# Designing a nanobody against the UPF0122 protein GX720_03685

The target is GX720_03685, a UPF0122 family protein from Eubacteriales. The binding site spans several helical segments and two loops, one of them near the N-terminus. All structures and binding effects here are inferred by computation, not observed.

Target sequence: MSKRSEHAPEPSHTDICLWLDYYGELLSERQRGVLSLYYNEDWSLSEIADETGLSRQGVHDQIRRGTARLSELEEALALSARDRQIEKLILRALDREEADDREALRLCLSELLASIRPGTEENEHKRMIHGLI

Starting nanobody: QVQLQESGGGLVQAGGSLRLSCAASGSTDGIDNMGWYRQAPGKEREFVATINAFGSTKYADSVKGRFTISRDNAKNTVYLQMNSLKPEDTAVYYCAVAVETGRRTRSGPTYWGQGTQVTVSS

The two are predicted to dock like this:
Amino acid sequence: MSKRSEHAPEPSHTDICLWLDYYGELLSERQRGVLSLYYNEDWSLSEIADETGLSRQGVHDQIRRGTARLSELEEALALSARDRQIEKLILRALDREEADDREALRLCLSELLASIRPGTEENEHKRMIHGLI
Amino acid sequence: QVQLQESGGGLVQAGGSLRLSCAASGSTDGIDNMGWYRQAPGKEREFVATINAFGSTKYADSVKGRFTISRDNAKNTVYLQMNSLKPEDTAVYYCAVAVETGRRTRSGPTYWGQGTQVTVSS
């Protein structure tokens, strides 16, 4: 399935800030710095240009490319989406523990465990050992 | 100078949808945030949604999941798709843009549209 046949929602400001936390070290130092000033510190393009010695258009280009790169990394690695899902399940589990609903709690914890395991890693290892591949 | 031209307001039944548009013209090179604010009778103007020049969005909690902001940079136009409308969404909706000349969090919108009425009947 081509990625161009599906359109992701526009990323939120909070998403970009989170993705800088997850992926910022995968960007160039200049690009990371420019994105942080713009998204975390709310500097204008002109202020960033003055600080960095880039032209205003150069700053604009760095932000555009850096934002696109962060989106590509999140699409490929999904670290923030995975952590968000884990947090959601943990909060649900805490709510069900507060309600003293043991069956609902156990189901939630099972779902949480399933969400963080890679699935059949053990089974794939066994298949290789037993010569299935 | 930036001129803003809004369209798309009107009367709609609860649960319905409307799409607002706002085209910016004039000295548009400095526009960063484009967004929507609203003011109900007897209340202060409140933030609804913004989108920056790079596509990143912010929404008020009261509209998140129901409203979608989008932007066409080639046309300097911002849109607000409003779904699952409720009577409490009734307000005058204002298009606003921020021209980047200072800290964005301190400057707020620089230019405002005239507003367009959205009325949601129960």

Numbering runs sequentially along each chain, without an antibody scheme. Every mutation is in the binder, and each mutant is built on and compared with the template, the best design so far.

At the start, the binder's Asp32 in CDR1 hydrogen-bonds to target Tyr38. In CDR2, Asn52 and Ser56 bond to target Tyr39, while Phe54 lies against target Tyr38, Leu45, His60, Ile63 and Arg64. In CDR3, Glu100, Arg103 and Arg104 form salt bridges with target Arg56, Glu47 and Asp42, respectively.

## Aspartate 32 to methionine, serine 56 to tryptophan

Versus the template, this mutant is probably a much weaker binder. Asp32 and Ser56 each hydrogen-bond to a target tyrosine in the template, but the mutant finds no reliable placement. Methionine is a poor hydrogen-bond partner and tryptophan is far bulkier than serine, so either could be responsible.

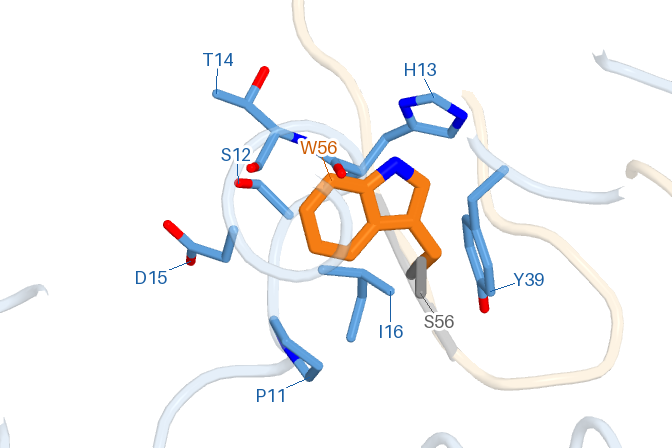
Serine 56 to tryptophan, overlaid on the template's pose near target His13, Ile16 and Tyr39, with the old side chain gray, the new one orange and target residues blue. Dashes in these pictures mark polar contacts in a single prediction; the text counts only contacts that most of the models share.

## Aspartate 32 to methionine, glutamate 100 to glutamine, threonine 105 to asparagine

Assuming the binder acquires these mutations, the complex is predicted to be far less stable. No dependable pose emerges. Thr105 only grazes target Asp42, but the other two mutations remove the carboxylates that engage target Tyr38 and Arg56, a plausible cause.

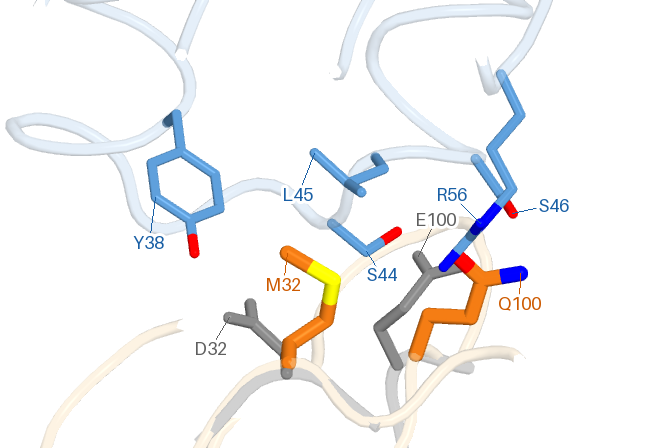
Glutamate 100 to glutamine and aspartate 32 to methionine, overlaid on the template's pose beside target Tyr38, Ser44, Ser46 and Arg56.

## Glutamate 100 to aspartate

The predicted effect of Asp100 on binding is favorable. Like glutamate, it bridges to target Arg56 and hydrogen-bonds to target Ser44 and Ser46. It gives up its contacts with target Leu45 and packs against Ser46 instead, while binder Arg104 gains a backbone hydrogen bond to target Glu47.

Aspartate carries the same charge on a chain one carbon shorter, so it may hold this polar cluster with less flexibility to lose. This mutant becomes the template.

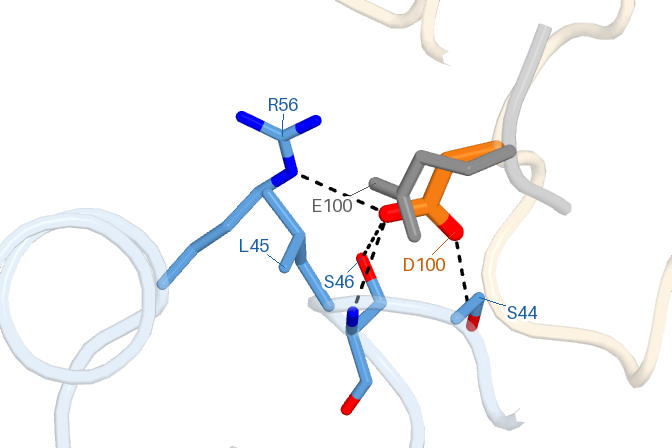
Glutamate 100 to aspartate, with target Ser44, Leu45, Ser46 and Arg56.

## Aspartate 100 to threonine, arginine 104 to methionine

Here the takeaway is that predicted binding deteriorates sharply. The model cannot place the mutant with confidence. Threonine cannot form the salt bridge to target Arg56, and methionine lacks the guanidinium with which Arg104 bonds to the backbone of target Glu41. The two effects cannot be separated.

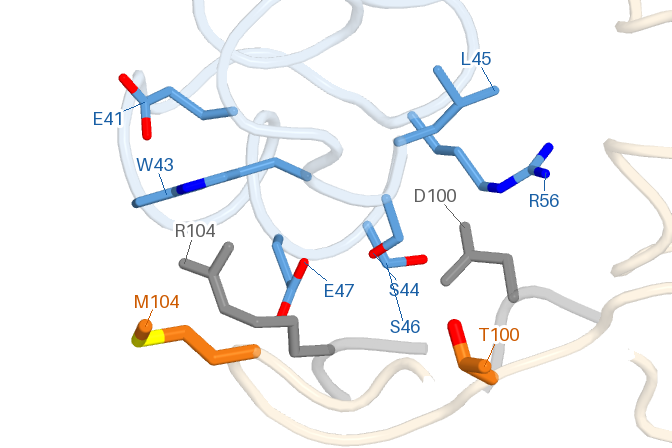
Aspartate 100 to threonine and arginine 104 to methionine, overlaid on the template's pose among target Glu41, Trp43, Glu47 and Arg56.

## Phenylalanine 54 to glutamate, glycine 102 to aspartate, arginine 103 to serine

This variant is probably a far weaker binder than the template. It docks differently, and none of the new residues keeps a steady hold on the target. Gly102 and Arg103 make only glancing contacts in the template, so suspicion falls on replacing the well-packed Phe54 ring with a charge.

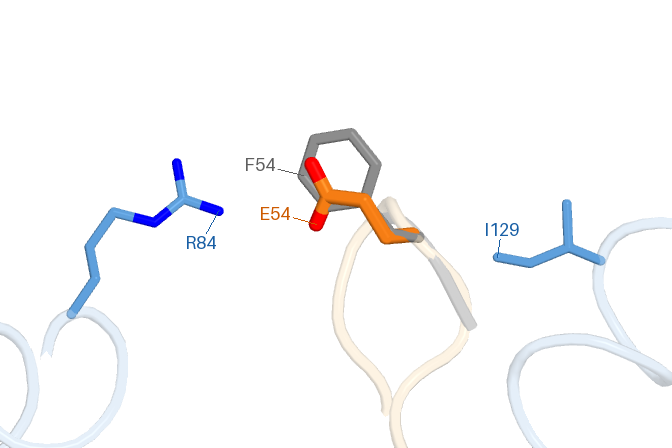
Phenylalanine 54 to glutamate, with the template overlaid on the mutant's pose and target Arg84 and Ile129 shown.

## Serine 56 to aspartate

With Asp56, the complex is expected to be much less stable. Serine bonds to and rests against target Tyr39, whereas the mutant has no trustworthy pose. This lone mutation suggests that a carboxylate is unwelcome here, perhaps because it is costly to strip of water and cannot donate a hydrogen bond.

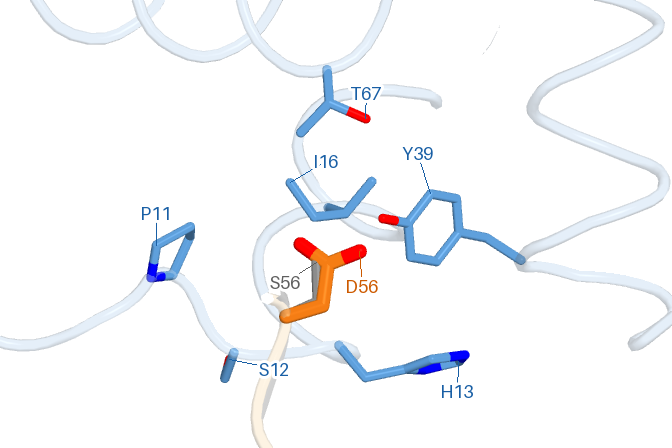
Serine 56 to aspartate, overlaid on the template's pose near target Pro11, His13, Ile16 and Tyr39.

## Aspartate 29 to glutamate, serine 56 to threonine, aspartate 100 to glutamine

The computed effect of this trio on binding is strongly unfavorable. Its placement is uncertain. Asp29 in CDR1 only brushes target Arg56, and threonine keeps the hydroxyl that serine offers target Tyr39, though it adds a branch. Neutralizing position 100 is the most obvious chemical loss, but it is not isolated here.

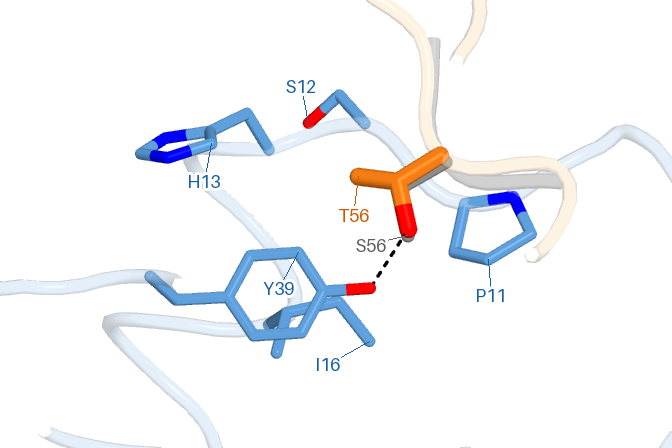
Serine 56 to threonine, near target Pro11, His13, Ile16 and Tyr39.

## Serine 56 to asparagine, threonine 105 to serine

The takeaway for this pair is that predicted binding improves. Asn56 preserves the hydrogen bond and packing with target Tyr39 and adds a bond to the backbone of target Pro11, although binder Thr57 loses its own backbone bond to that proline. Ser105 just grazes target Asp42, where threonine has no steady contact.

A neutral amide can both donate and accept, which plausibly suits the gap between tyrosine and backbone, though Ser105 may share the credit. Both mutations enter the template.

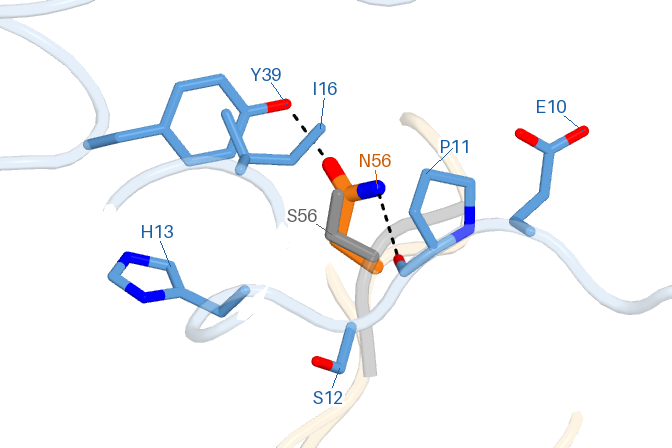
Serine 56 to asparagine, with target Glu10, Pro11, His13, Ile16 and Tyr39.

## Glycine 30 to phenylalanine, asparagine 56 to aspartate, aspartate 100 to glutamate

Against the new template, this mutant probably binds far more weakly. No convincing pose is found. Phenylalanine adds bulk where Gly30 skims target Arg56, Asp56 removes the donor for the target's Pro11 backbone, and Glu100 undoes an earlier gain. All three may contribute.

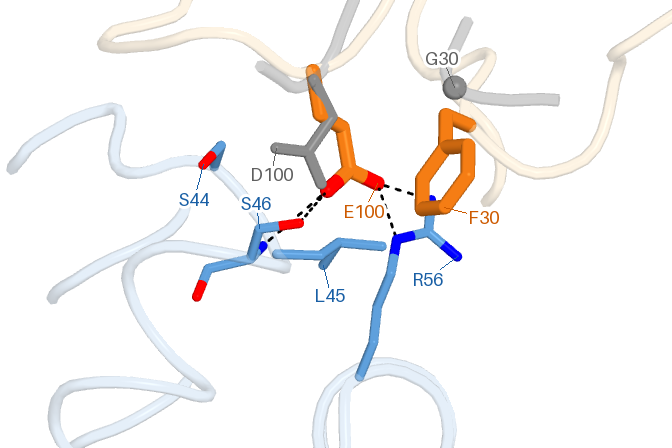
Aspartate 100 to glutamate and glycine 30 to phenylalanine, with target Ser44, Leu45, Ser46 and Arg56.

## Aspartate 32 to asparagine, asparagine 56 to glutamine, glycine 102 to asparagine

If the binder takes on these amides, the modelled complex is much less stable. Asn32 still bonds to target Tyr38 but no longer packs against it, and the longer Gln56 keeps target Tyr39 but misses Pro11. Meanwhile, Asn102 gains a hydrogen bond to target Asp50, and binder Thr101 gains a backbone bond to target Ser44. The contacts alone do not explain so large a drop.

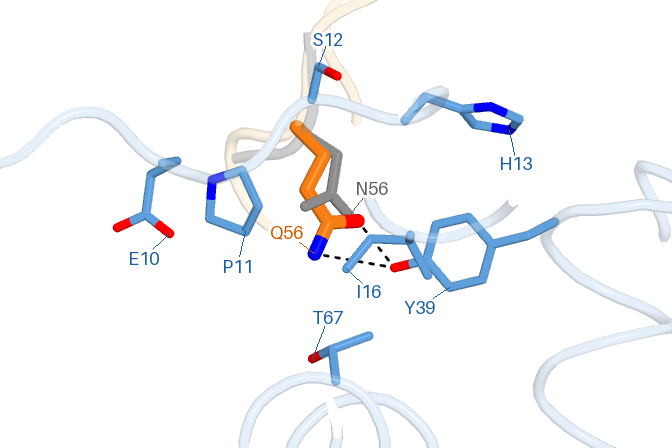
Asparagine 56 to glutamine, with target Pro11, His13, Ile16 and Tyr39.

## Arginine 103 to asparagine

The predicted effect of Asn103 on binding is essentially null. In this template, arginine only brushes target Glu47, and asparagine similarly brushes target Ser44 and Glu47. The positive charge appears dispensable, and the template is unchanged.

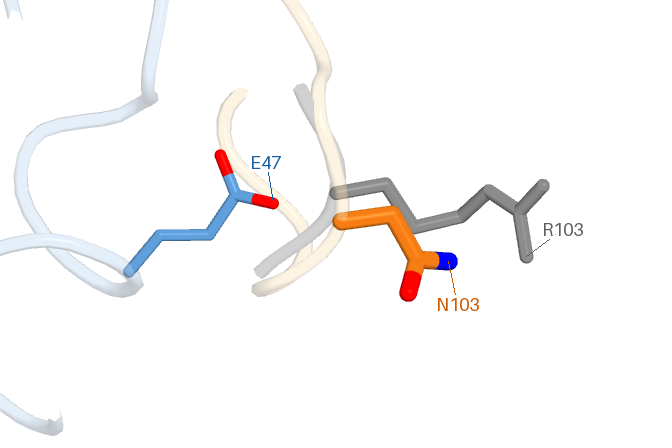
Arginine 103 to asparagine, beside target Glu47.

## Aspartate 100 to glutamine

For Gln100 alone, the takeaway is a steep fall in predicted binding. Glutamine still packs against target Ser44 but loses the hydrogen bonds to Ser44 and Ser46, and the salt bridge with target Arg56 becomes an ordinary hydrogen bond. Since aspartate and glutamate both support that bridge, the negative charge seems central.

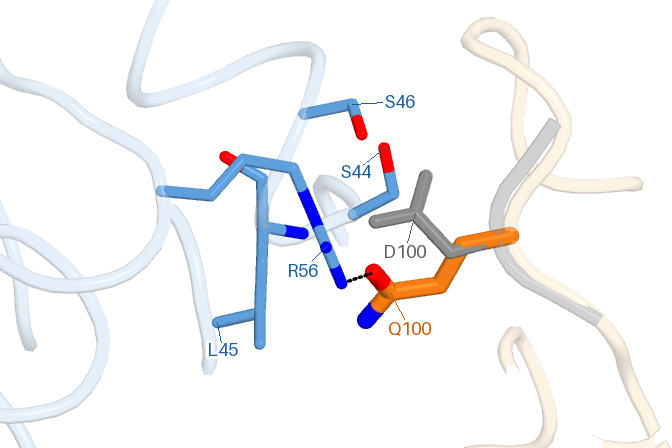
Aspartate 100 to glutamine, with target Ser44, Leu45, Ser46 and Arg56.

## Asparagine 56 to aspartate, arginine 106 to proline, glycine 108 to tyrosine

Relative to the template, this is probably a much weaker binder. Asp56 keeps target Tyr39 but loses the bond to Pro11, which binder Thr57 regains. Pro106 packs against target Tyr38, Asp42, Trp43 and Ser44, where arginine meets only Asp42, and Tyr108, like glycine, makes no lasting contact.

Binder Ser105 and Ser107 gain bonds to target Asp42, while Asp100 stops packing against target Ser46. Extra contacts evidently need not help, and the earlier result for Asp56 alone makes it the leading suspect.

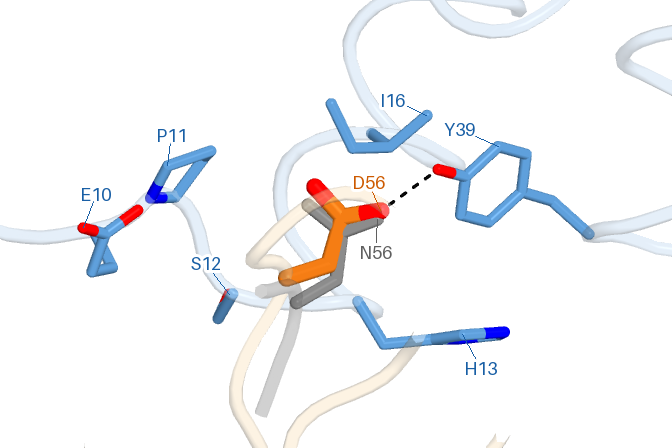
Asparagine 56 to aspartate, with target Glu10, Pro11, Ile16 and Tyr39.

## Glycine 30 to leucine, aspartate 32 to histidine, phenylalanine 54 to aspartate

Given these mutations, the complex is expected to be far less stable. The binder has no well-defined position. Aspartate is a poor substitute for a ring nestled against target Tyr38, Leu45, His60 and Ile63, but Leu30 also adds bulk near target Arg56, and His32 alters a partner of Tyr38.

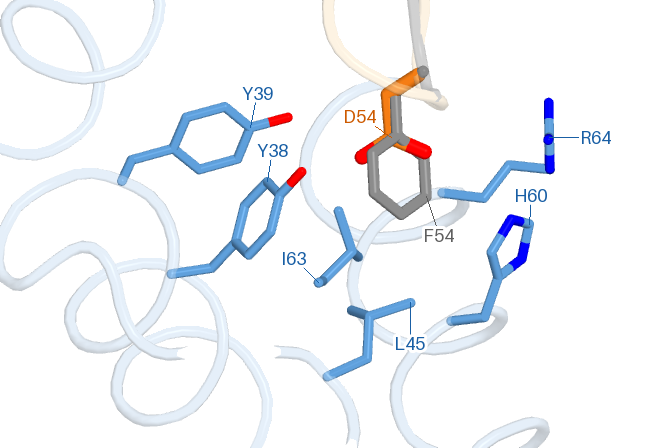
Phenylalanine 54 to aspartate, overlaid on the template's pose among target Tyr38, Leu45, His60 and Ile63.

## Glycine 30 to serine, serine 107 to glycine

The computed effect of this pair on binding is about null. Ser30 skims target Arg56 as glycine does, and position 107 in CDR3 has no steady contact in either form. These small peripheral changes seem tolerated but are not carried forward.

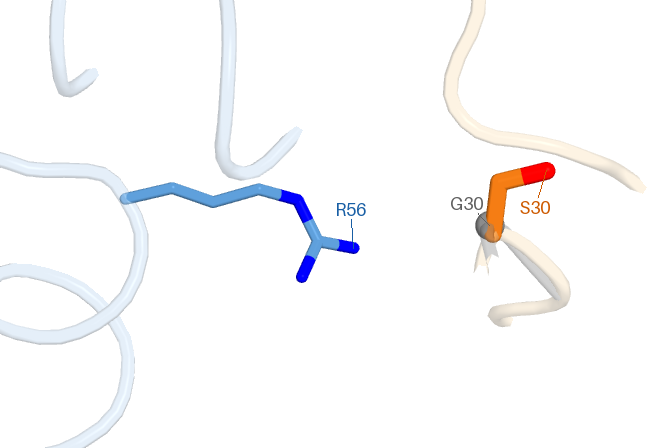
Glycine 30 to serine, beside target Arg56.

## Phenylalanine 54 to threonine, glycine 102 to tyrosine, serine 105 to lysine

The takeaway here is that predicted binding worsens greatly. No reliable pose is obtained. Threonine is probably too small to cover the surface that Phe54 occupies, although tyrosine could also crowd the target's Ser44 to Glu47 stretch, and lysine lengthens a side chain close to target Asp42.

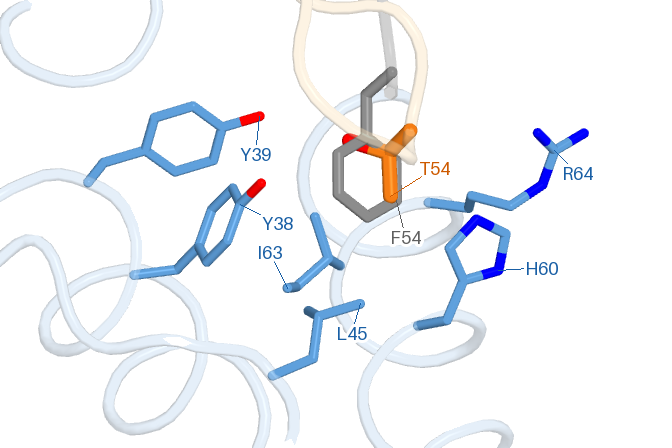
Phenylalanine 54 to threonine, overlaid on the template's pose among target Tyr38, Leu45, His60 and Ile63.

## Alanine 53 to methionine, arginine 103 to asparagine, threonine 110 to aspartate

Versus the template, this variant is probably the stronger binder. Met53 in CDR2 reaches target Leu45, which alanine does not. Asn103 only grazes target Glu47, and position 110 stays clear of the target. Binder Asn56 gains packing against target Ile16. Binder Asp100 trades its side-chain bonds to target Ser44 and Ser46 for packing and a backbone bond with Leu45, while keeping its salt bridge.

Asn103 alone makes little difference, so the new nonpolar contact from Met53 is an attractive explanation, though an indirect effect of Asp110 cannot be excluded. All three mutations are kept.

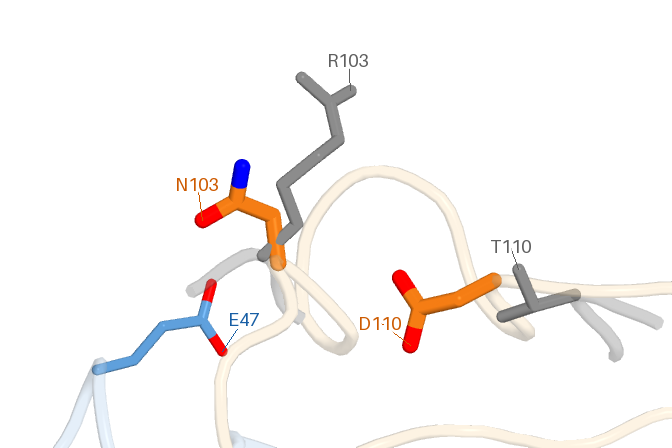
Arginine 103 to asparagine and threonine 110 to aspartate, with target Glu47.

## The resulting design

This last mutant is the best overall. It carries Met53, Asn56, Asp100, Asn103, Ser105 and Asp110, has a confidently modelled interface, and is predicted to bind far better than the starting nanobody.

Final sequence: QVQLQESGGGLVQAGGSLRLSCAASGSTDGIDNMGWYRQAPGKEREFVATINMFGNTKYADSVKGRFTISRDNAKNTVYLQMNSLKPEDTAVYYCAVAVDTGNRSRSGPDYWGQGTQVTVSS

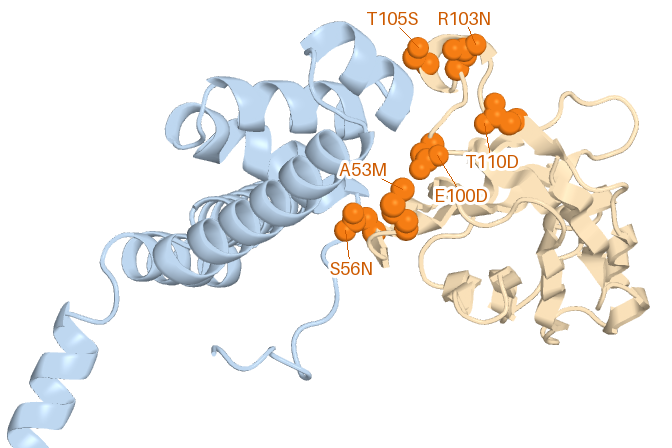
The final complex, with the target pale blue, the binder pale orange and side chains that differ from the start as orange spheres.

## What this target wants from a binder

The predictions favor a carboxylate at binder position 100, preferably aspartate, facing target Arg56. At position 56, they favor a small, neutral polar side chain, with asparagine linking target Tyr39 and the Pro11 backbone.

They also support keeping Phe54 against target Tyr38, His60, Ile63 and Arg64, and Asp32 on target Tyr38. Every mutant altering either fares much worse, though always alongside other mutations. Methionine at 53 may add useful packing on target Leu45.

In the final model, the binder's Thr57 and Lys58 hold target His13, while Gly102, Arg104 and Ser105 hydrogen-bond along the target's Asp42 to Glu47 stretch, largely through backbone atoms. Position 103 tolerates losing its charge, and small changes at 30 and 107 appear harmless.

The predictions most clearly disfavor a negative charge at 56 and glutamine in place of the acid at 100. Less directly, they warn against polar replacements for Phe54 and bulky residues at 30 or 102.